Client: My target is a secreted protein, possibly just one domain of it: MTLNVGQRVRLAADLRLAGQVTPAGEPPEETGAFAASLALAAGIEGTVERVDEHHRQQSHEVREYLRLKSLLDDFGHQMPSASRKQLEEQVGALEEQWVAYQRRMHRVTVRVRLDNGFVLDDAPEEAFASA

The starting minibinder is: GSRRRGAVRAAPLSERSGLPEVEVTIRAPGRSHREQIRRMEEFAEDNPDGVEVEWEVDPEEEEEQ

Modelled complex:
Amino acid sequence: MTLNVGQRVRLAADLRLAGQVTPAGEPPEETGAFAASLALAAGIEGTVERVDEHHRQQSHEVREYLRLKSLLDDFGHQMPSASRKQLEEQVGALEEQWVAYQRRMHRVTVRVRLDNGFVLDDAPEEAFASA
Amino acid sequence: GSRRRGAVRAAPLSERSGLPEVEVTIRAPGRSHREQIRRMEEFAEDNPDGVEVEWEVDPEEEEEQ
Repeated sequence: MTLNVGQRVRLAADLRLAGQVTPAGEPPEETGAFAASLALAAGIEGTVERVDEHHRQQSHEVREYLRLKSLLDDFGHQMPSASRKQLEEQVGALEEQWVAYQRRMHRVTVRVRLDNGFVLDDAPEEAFASA
Repeated sequence: GSRRRGAVRAAPLSERSGLPEVEVTIRAPGRSHREQIRRMEEFAEDNPDGVEVEWEVDPEEEEEQ
């Protein structure tokens, strides 16, 4: 589901929202900001003010995985058996890092202004549905 | 008033097990923590079946420091 700025939305499910409480319209600046949680029922309405797409940078482990995997895929059948096996072991040692990167490399967050003036910021877009 | 005491209605949201938890920044109207707390309590008062607030830290203690 893709949300757009200006779109009317509602909470898609009963949710507990946990986070820092900060002033509306001011950036968080104080270390003394307080933590609270709100249990909100599905159907509470608001308007999307902002949509952010986040991309994680590749770590050196991820970049090395891709380089070694490419070498193995492109040239592995031409390598002596011992060299190919060593390369396969190196690729395997990095695969967990690659899988973790793939799961988290893109995420979309939104800022939603509720009708009473409260703002939910940095919320996953999946928390909302079209009103 | 005794706004959060009764189970006269359906069980409060906080008592429902398995609510998904989502991390967000909650931006409350108001220029001070005391005003923001008051506005969160008003939110719950205006939506007794649909909003409950749980505090993790006593906001009054933070203002004194």

How does it sit?

Consultant: All structures and outcomes here are computed, so experiments might show something different. The binder's strands form backbone hydrogen bonds along the target's strands. Binder V22, V24 and I26 cover nonpolar side chains, while a helix brings M40 and F43 against a patch including target F34, L38, L40 and F118.

Client: In the first trial, would L19→H with I26→V tighten or loosen the grip?

Consultant: Neither, the predictions suggest. H19 only grazes target D14, and the smaller V26 trades target V21 for L17 while keeping L38. The start remains the parent sequence, the one each trial builds on.

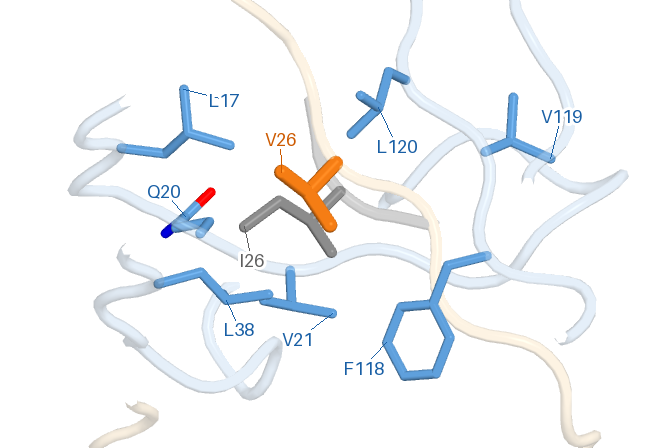
I26→V near target L17, V21 and L38, with the old side chain gray, the new one orange and target residues blue. These views use one predicted model apiece and draw its polar contacts as dashes; the text goes by what most predictions agree on, which may be fewer bonds.

Client: What happens to affinity with I26→P and R27→F?

Consultant: Predicted affinity falls sharply, and no reliable pose emerges. In the parent sequence, I26 hydrogen-bonds to the backbone of target Q20 and T22, and R27 forms a salt bridge with target D121. Proline lacks a backbone NH and phenylalanine has no charge, so either could be responsible.

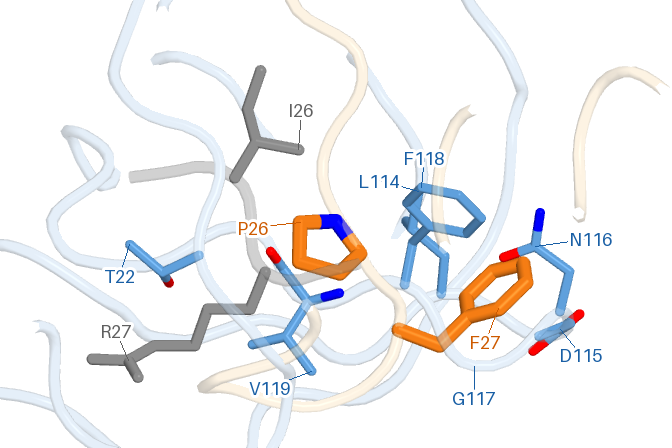
I26→P and R27→F laid onto the parent sequence's pose, near target T22, F118 and V119.

Client: Does binding get worse or better with P20→K and V24→N?

Consultant: Worse, as modelled. K20 adds a backbone bond to target D14, but N24 loses valine's contact with target A123. A polar amide may be unwelcome beside target L17, though the edits aren't separated.

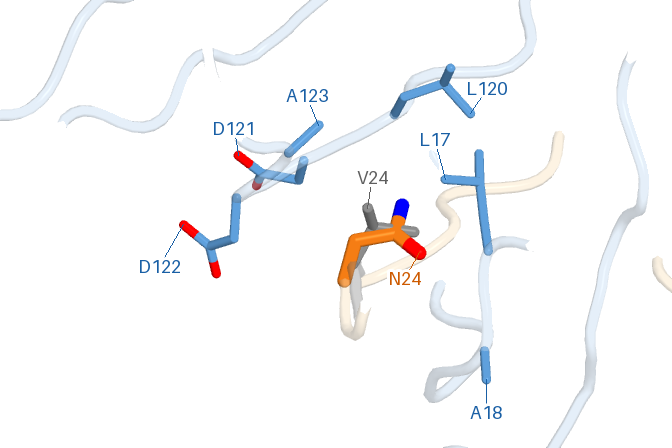
V24→N beside target L17, A18 and A123.

Client: Does a variant with F43→W, E52→P, E54→K and P59→H lose or gain affinity?

Consultant: It loses predicted affinity, and its placement is uncertain. Proline could disrupt E52's backbone bond to target A39, while lysine puts a positive charge where E54 pairs with target R16. No single edit can be blamed.

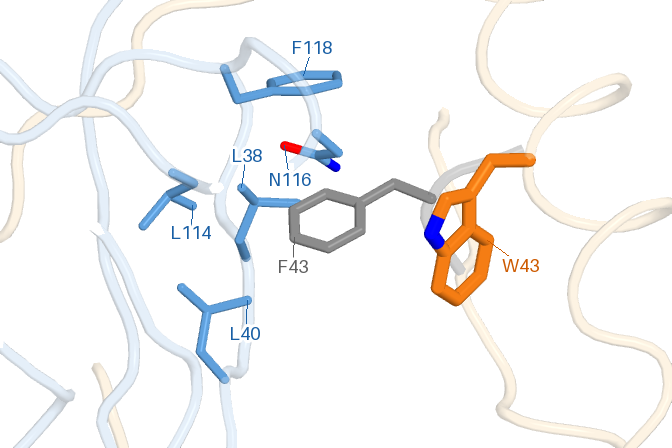
F43→W laid onto the parent sequence's pose, near target L40, L114 and F118.

Client: Would R27→N, Q36→L, E54→Q and E62→G tighten or loosen the grip?

Consultant: Loosen it, by prediction. There is no dependable pose to inspect, but removing the charges that pair R27 with target D121 and E54 with target R16 may contribute.

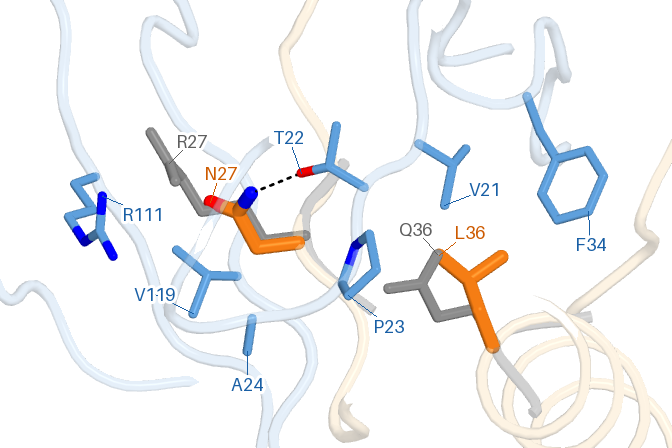
R27→N and Q36→L with target P23, F34 and V119.

Client: What happens to affinity when W55→Y is introduced?

Consultant: Computed affinity rises. Tyrosine lies against target F34 and A36 as tryptophan does, and binder V57 now reaches that same F34, although binder E54 loses its salt bridge. The smaller ring may let the strand settle closer. This becomes the parent sequence.

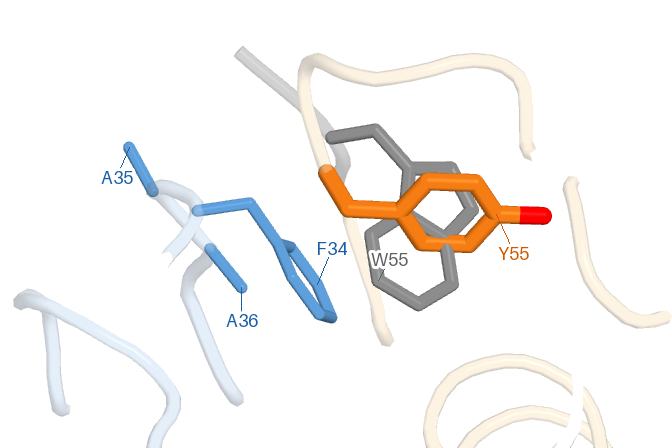
W55→Y beside target F34, A35 and A36.

Client: Is binding worse or better with Q36→I?

Consultant: Most likely neither, as modelled. Isoleucine keeps the contact with target F34 and adds target P23, so the amide seems dispensable. The parent sequence keeps Q36.

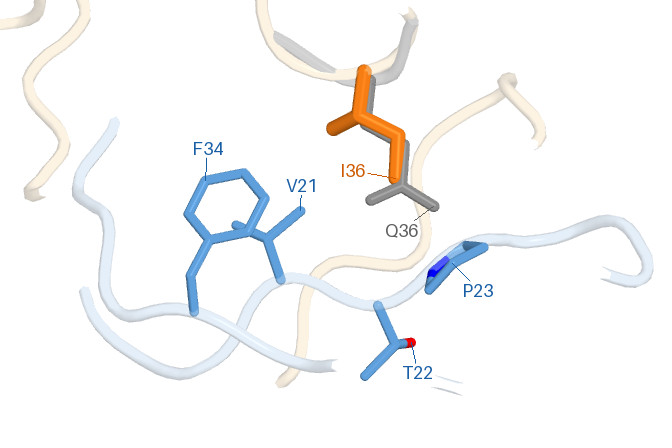
Q36→I near target P23 and F34.

Client: Does P29→V lose or gain affinity relative to the parent sequence?

Consultant: It loses a great deal of predicted affinity. Proline nestles against target G117 and F118, whereas valine leaves both and merely brushes target A24. The rigid ring probably shapes the loop to fit this surface.

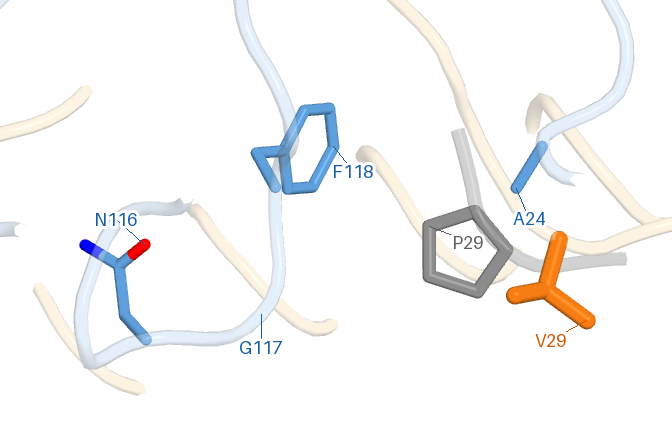
P29→V with target A24, G117 and F118.

Client: Would Y55→F tighten or loosen the grip?

Consultant: Neither, the predictions say. Phenylalanine covers the same target F34 and A36, suggesting that the ring matters more than the hydroxyl. Y55 stays.

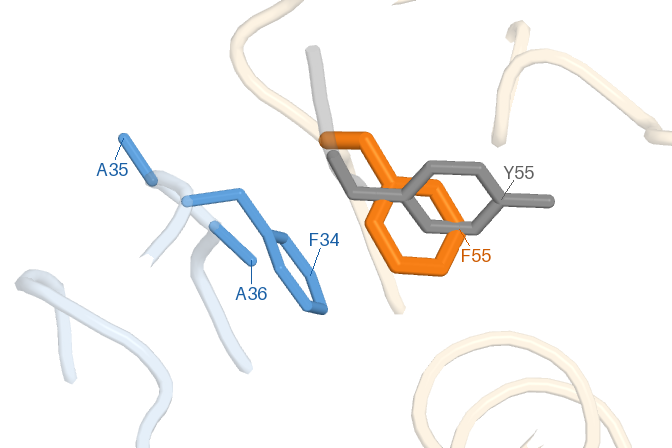
Y55→F beside target F34, A35 and A36.

Client: What does Q36→N do to affinity?

Consultant: Modelled affinity falls steeply. Asparagine still meets target F34, though binder R27 loses packing against target A24 and D121. Since isoleucine is tolerated, being both short and polar may be the trouble, but the contacts hardly explain so large a drop.

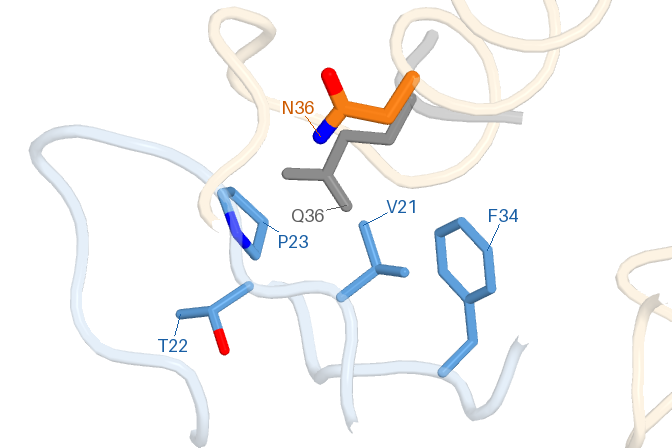
Q36→N near target P23 and F34.

Client: Does binding get worse or better with P29→S and G50→W?

Consultant: Far worse, by prediction. Serine, like valine, gives up target G117 and F118. W50 touches target A41 but loses glycine's backbone bond to it. Losing the proline might be enough, so tryptophan's share is unclear.

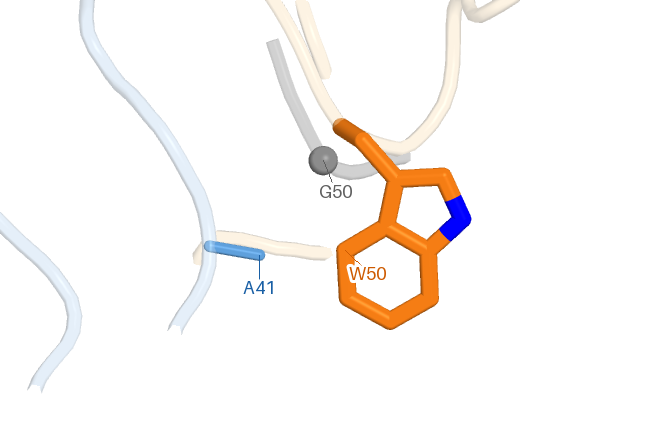
G50→W beside target A41.

Client: Do L13→V, V22→T, R39→N and Y55→M together lose or gain affinity?

Consultant: They are expected to lose a lot, with no trustworthy pose. Threonine adds polarity where V22 sits among target L15, L17 and P124, and methionine removes the ring beside target F34. Both are plausible causes, but neither is isolated.

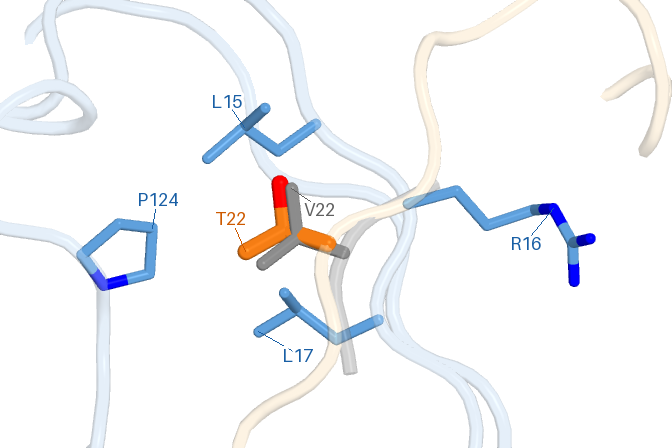
V22→T among target L15, L17 and P124.

Client: Would E52→M tighten or loosen the grip?

Consultant: Loosen it, as computed. The backbone bond to target A39 survives, so the contacts offer no clear reason. Glutamate's negative charge may suit the nearby target R16.

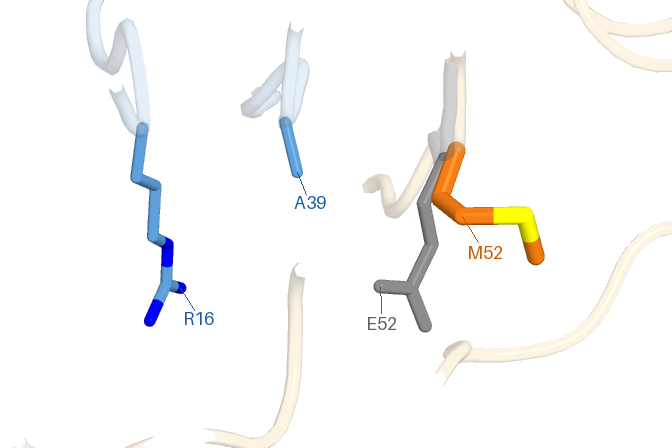
E52→M near target R16 and A39.

Client: What happens to affinity with E23→R and F43→W?

Consultant: Predicted affinity rises. W43 keeps phenylalanine's contacts with target L40, L114, N116 and F118 and extends to target L38, while binder position 23 only skims the surface either way. The larger ring plausibly fills the nonpolar patch better, though R23 may contribute. The earlier loss involving W43 may therefore reflect its companion edits. Both R23 and W43 join the parent sequence.

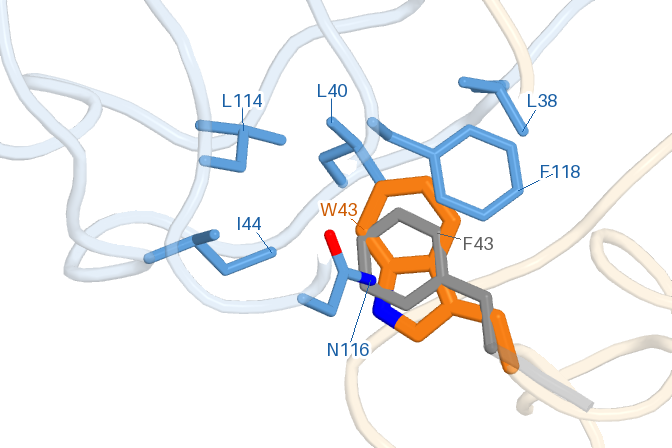
F43→W among target L38, L40, L114 and F118.

Client: Is binding worse or better with P20→N, R31→H, R39→T and V51→I?

Consultant: Much worse, as modelled. N20 loses proline's contact with target L15. In the parent sequence, R31 holds a target loop and forms a salt bridge with its E29, whereas histidine makes no lasting contact. T39 and I51 still touch target F118 and L40 respectively, so suspicion leans toward the first two edits.

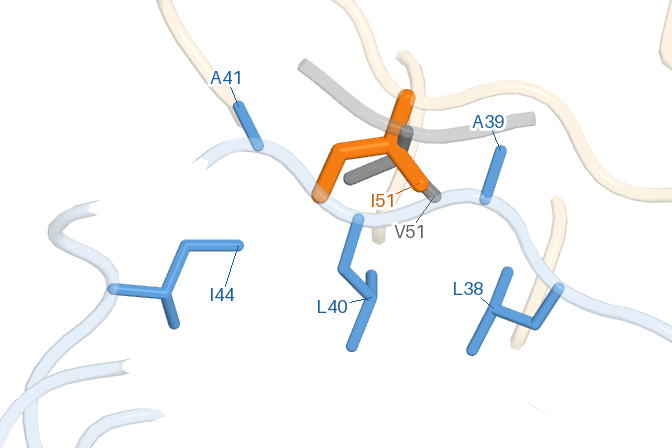
V51→I near target L38, L40 and I44.

Client: Does a variant with A7→R, A10→S, H33→A and E61→L lose or gain affinity?

Consultant: It gains predicted affinity. Binder A33 keeps target F34 but gives up histidine's contacts with target E30, G32 and A33. L61 lightly brushes the latter two, and R7 and S10 make no steady contact. Binder M40 and V57 regain target A36 and F34 respectively, perhaps because alanine makes room, but the cause is unresolved. All four edits are carried forward.

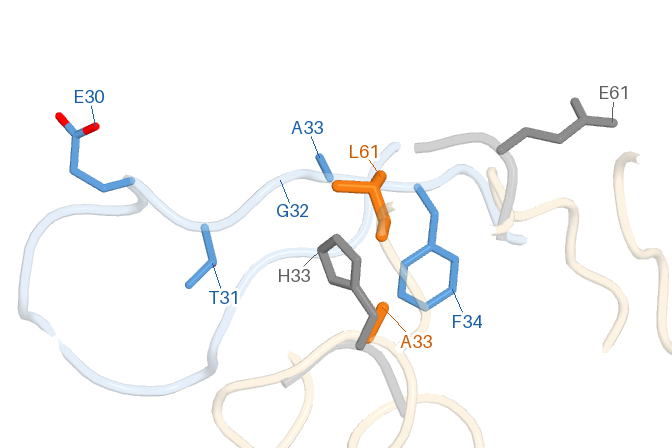
H33→A and E61→L near target E30, G32, A33 and F34.

Client: Would V22→A, V24→I, R27→L and Y55→F tighten or loosen the grip?

Consultant: Loosen it greatly, by prediction. A22 no longer reaches target L17 or P124, I24 adds nonpolar contacts but loses the backbone bond to target A18, and L27 cannot form the salt bridge with target D121. Y55→F alone makes little difference in its earlier trial, which points toward the other three.

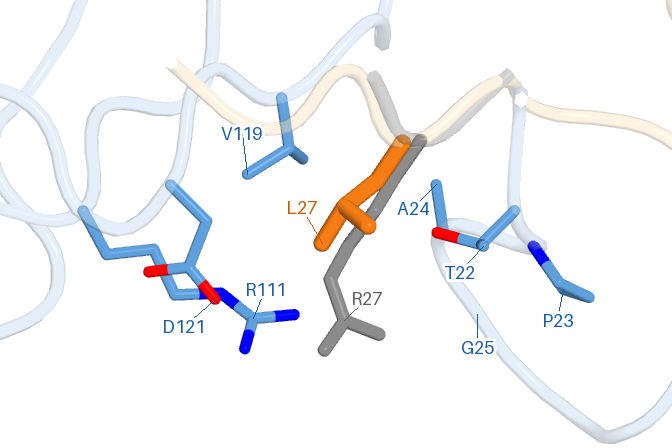
R27→L near target A24, V119 and D121.

Client: Which design is best overall?

Consultant: The one carrying A7→R, A10→S, E23→R, H33→A, F43→W, W55→Y and E61→L. It is predicted to bind far better than the start, with a confidently modelled interface: GSRRRGRVRSAPLSERSGLPEVRVTIRAPGRSAREQIRRMEEWAEDNPDGVEVEYEVDPELEEEQ

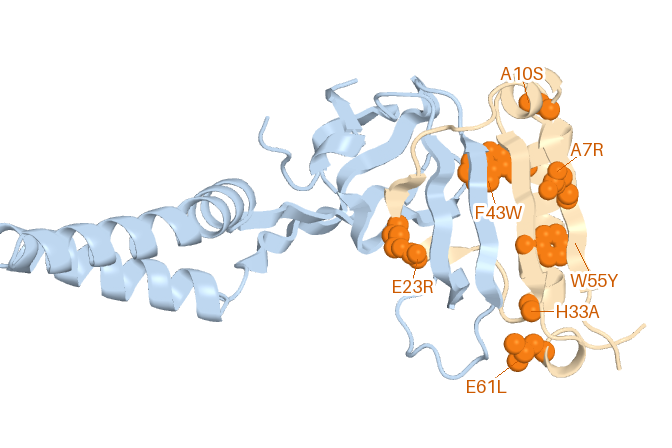
The final complex, with the target pale blue, the binder pale orange and side chains that differ from the start as orange spheres.

Client: What does this target want from a binder?

Consultant: The predictions favor intact backbone pairing along binder positions 20–28 and 50–56, supported by nonpolar side chains: valines at 22 and 24 beside target L17, M40 between target F34 and F118, and a large aromatic at 43 on the leucine-rich patch. At 55, tyrosine or phenylalanine is preferred to tryptophan.

Single edits also support proline at 29 against target G117 and F118, glutamine or isoleucine over asparagine at 36, and glutamate over methionine at 52. Arginines at 27 and 31, near target D121 and E29, look worth keeping, though that evidence comes from combined edits. With the same caution, the predictions argue against prolines within the pairing strands and against smaller or polar replacements for those two valines.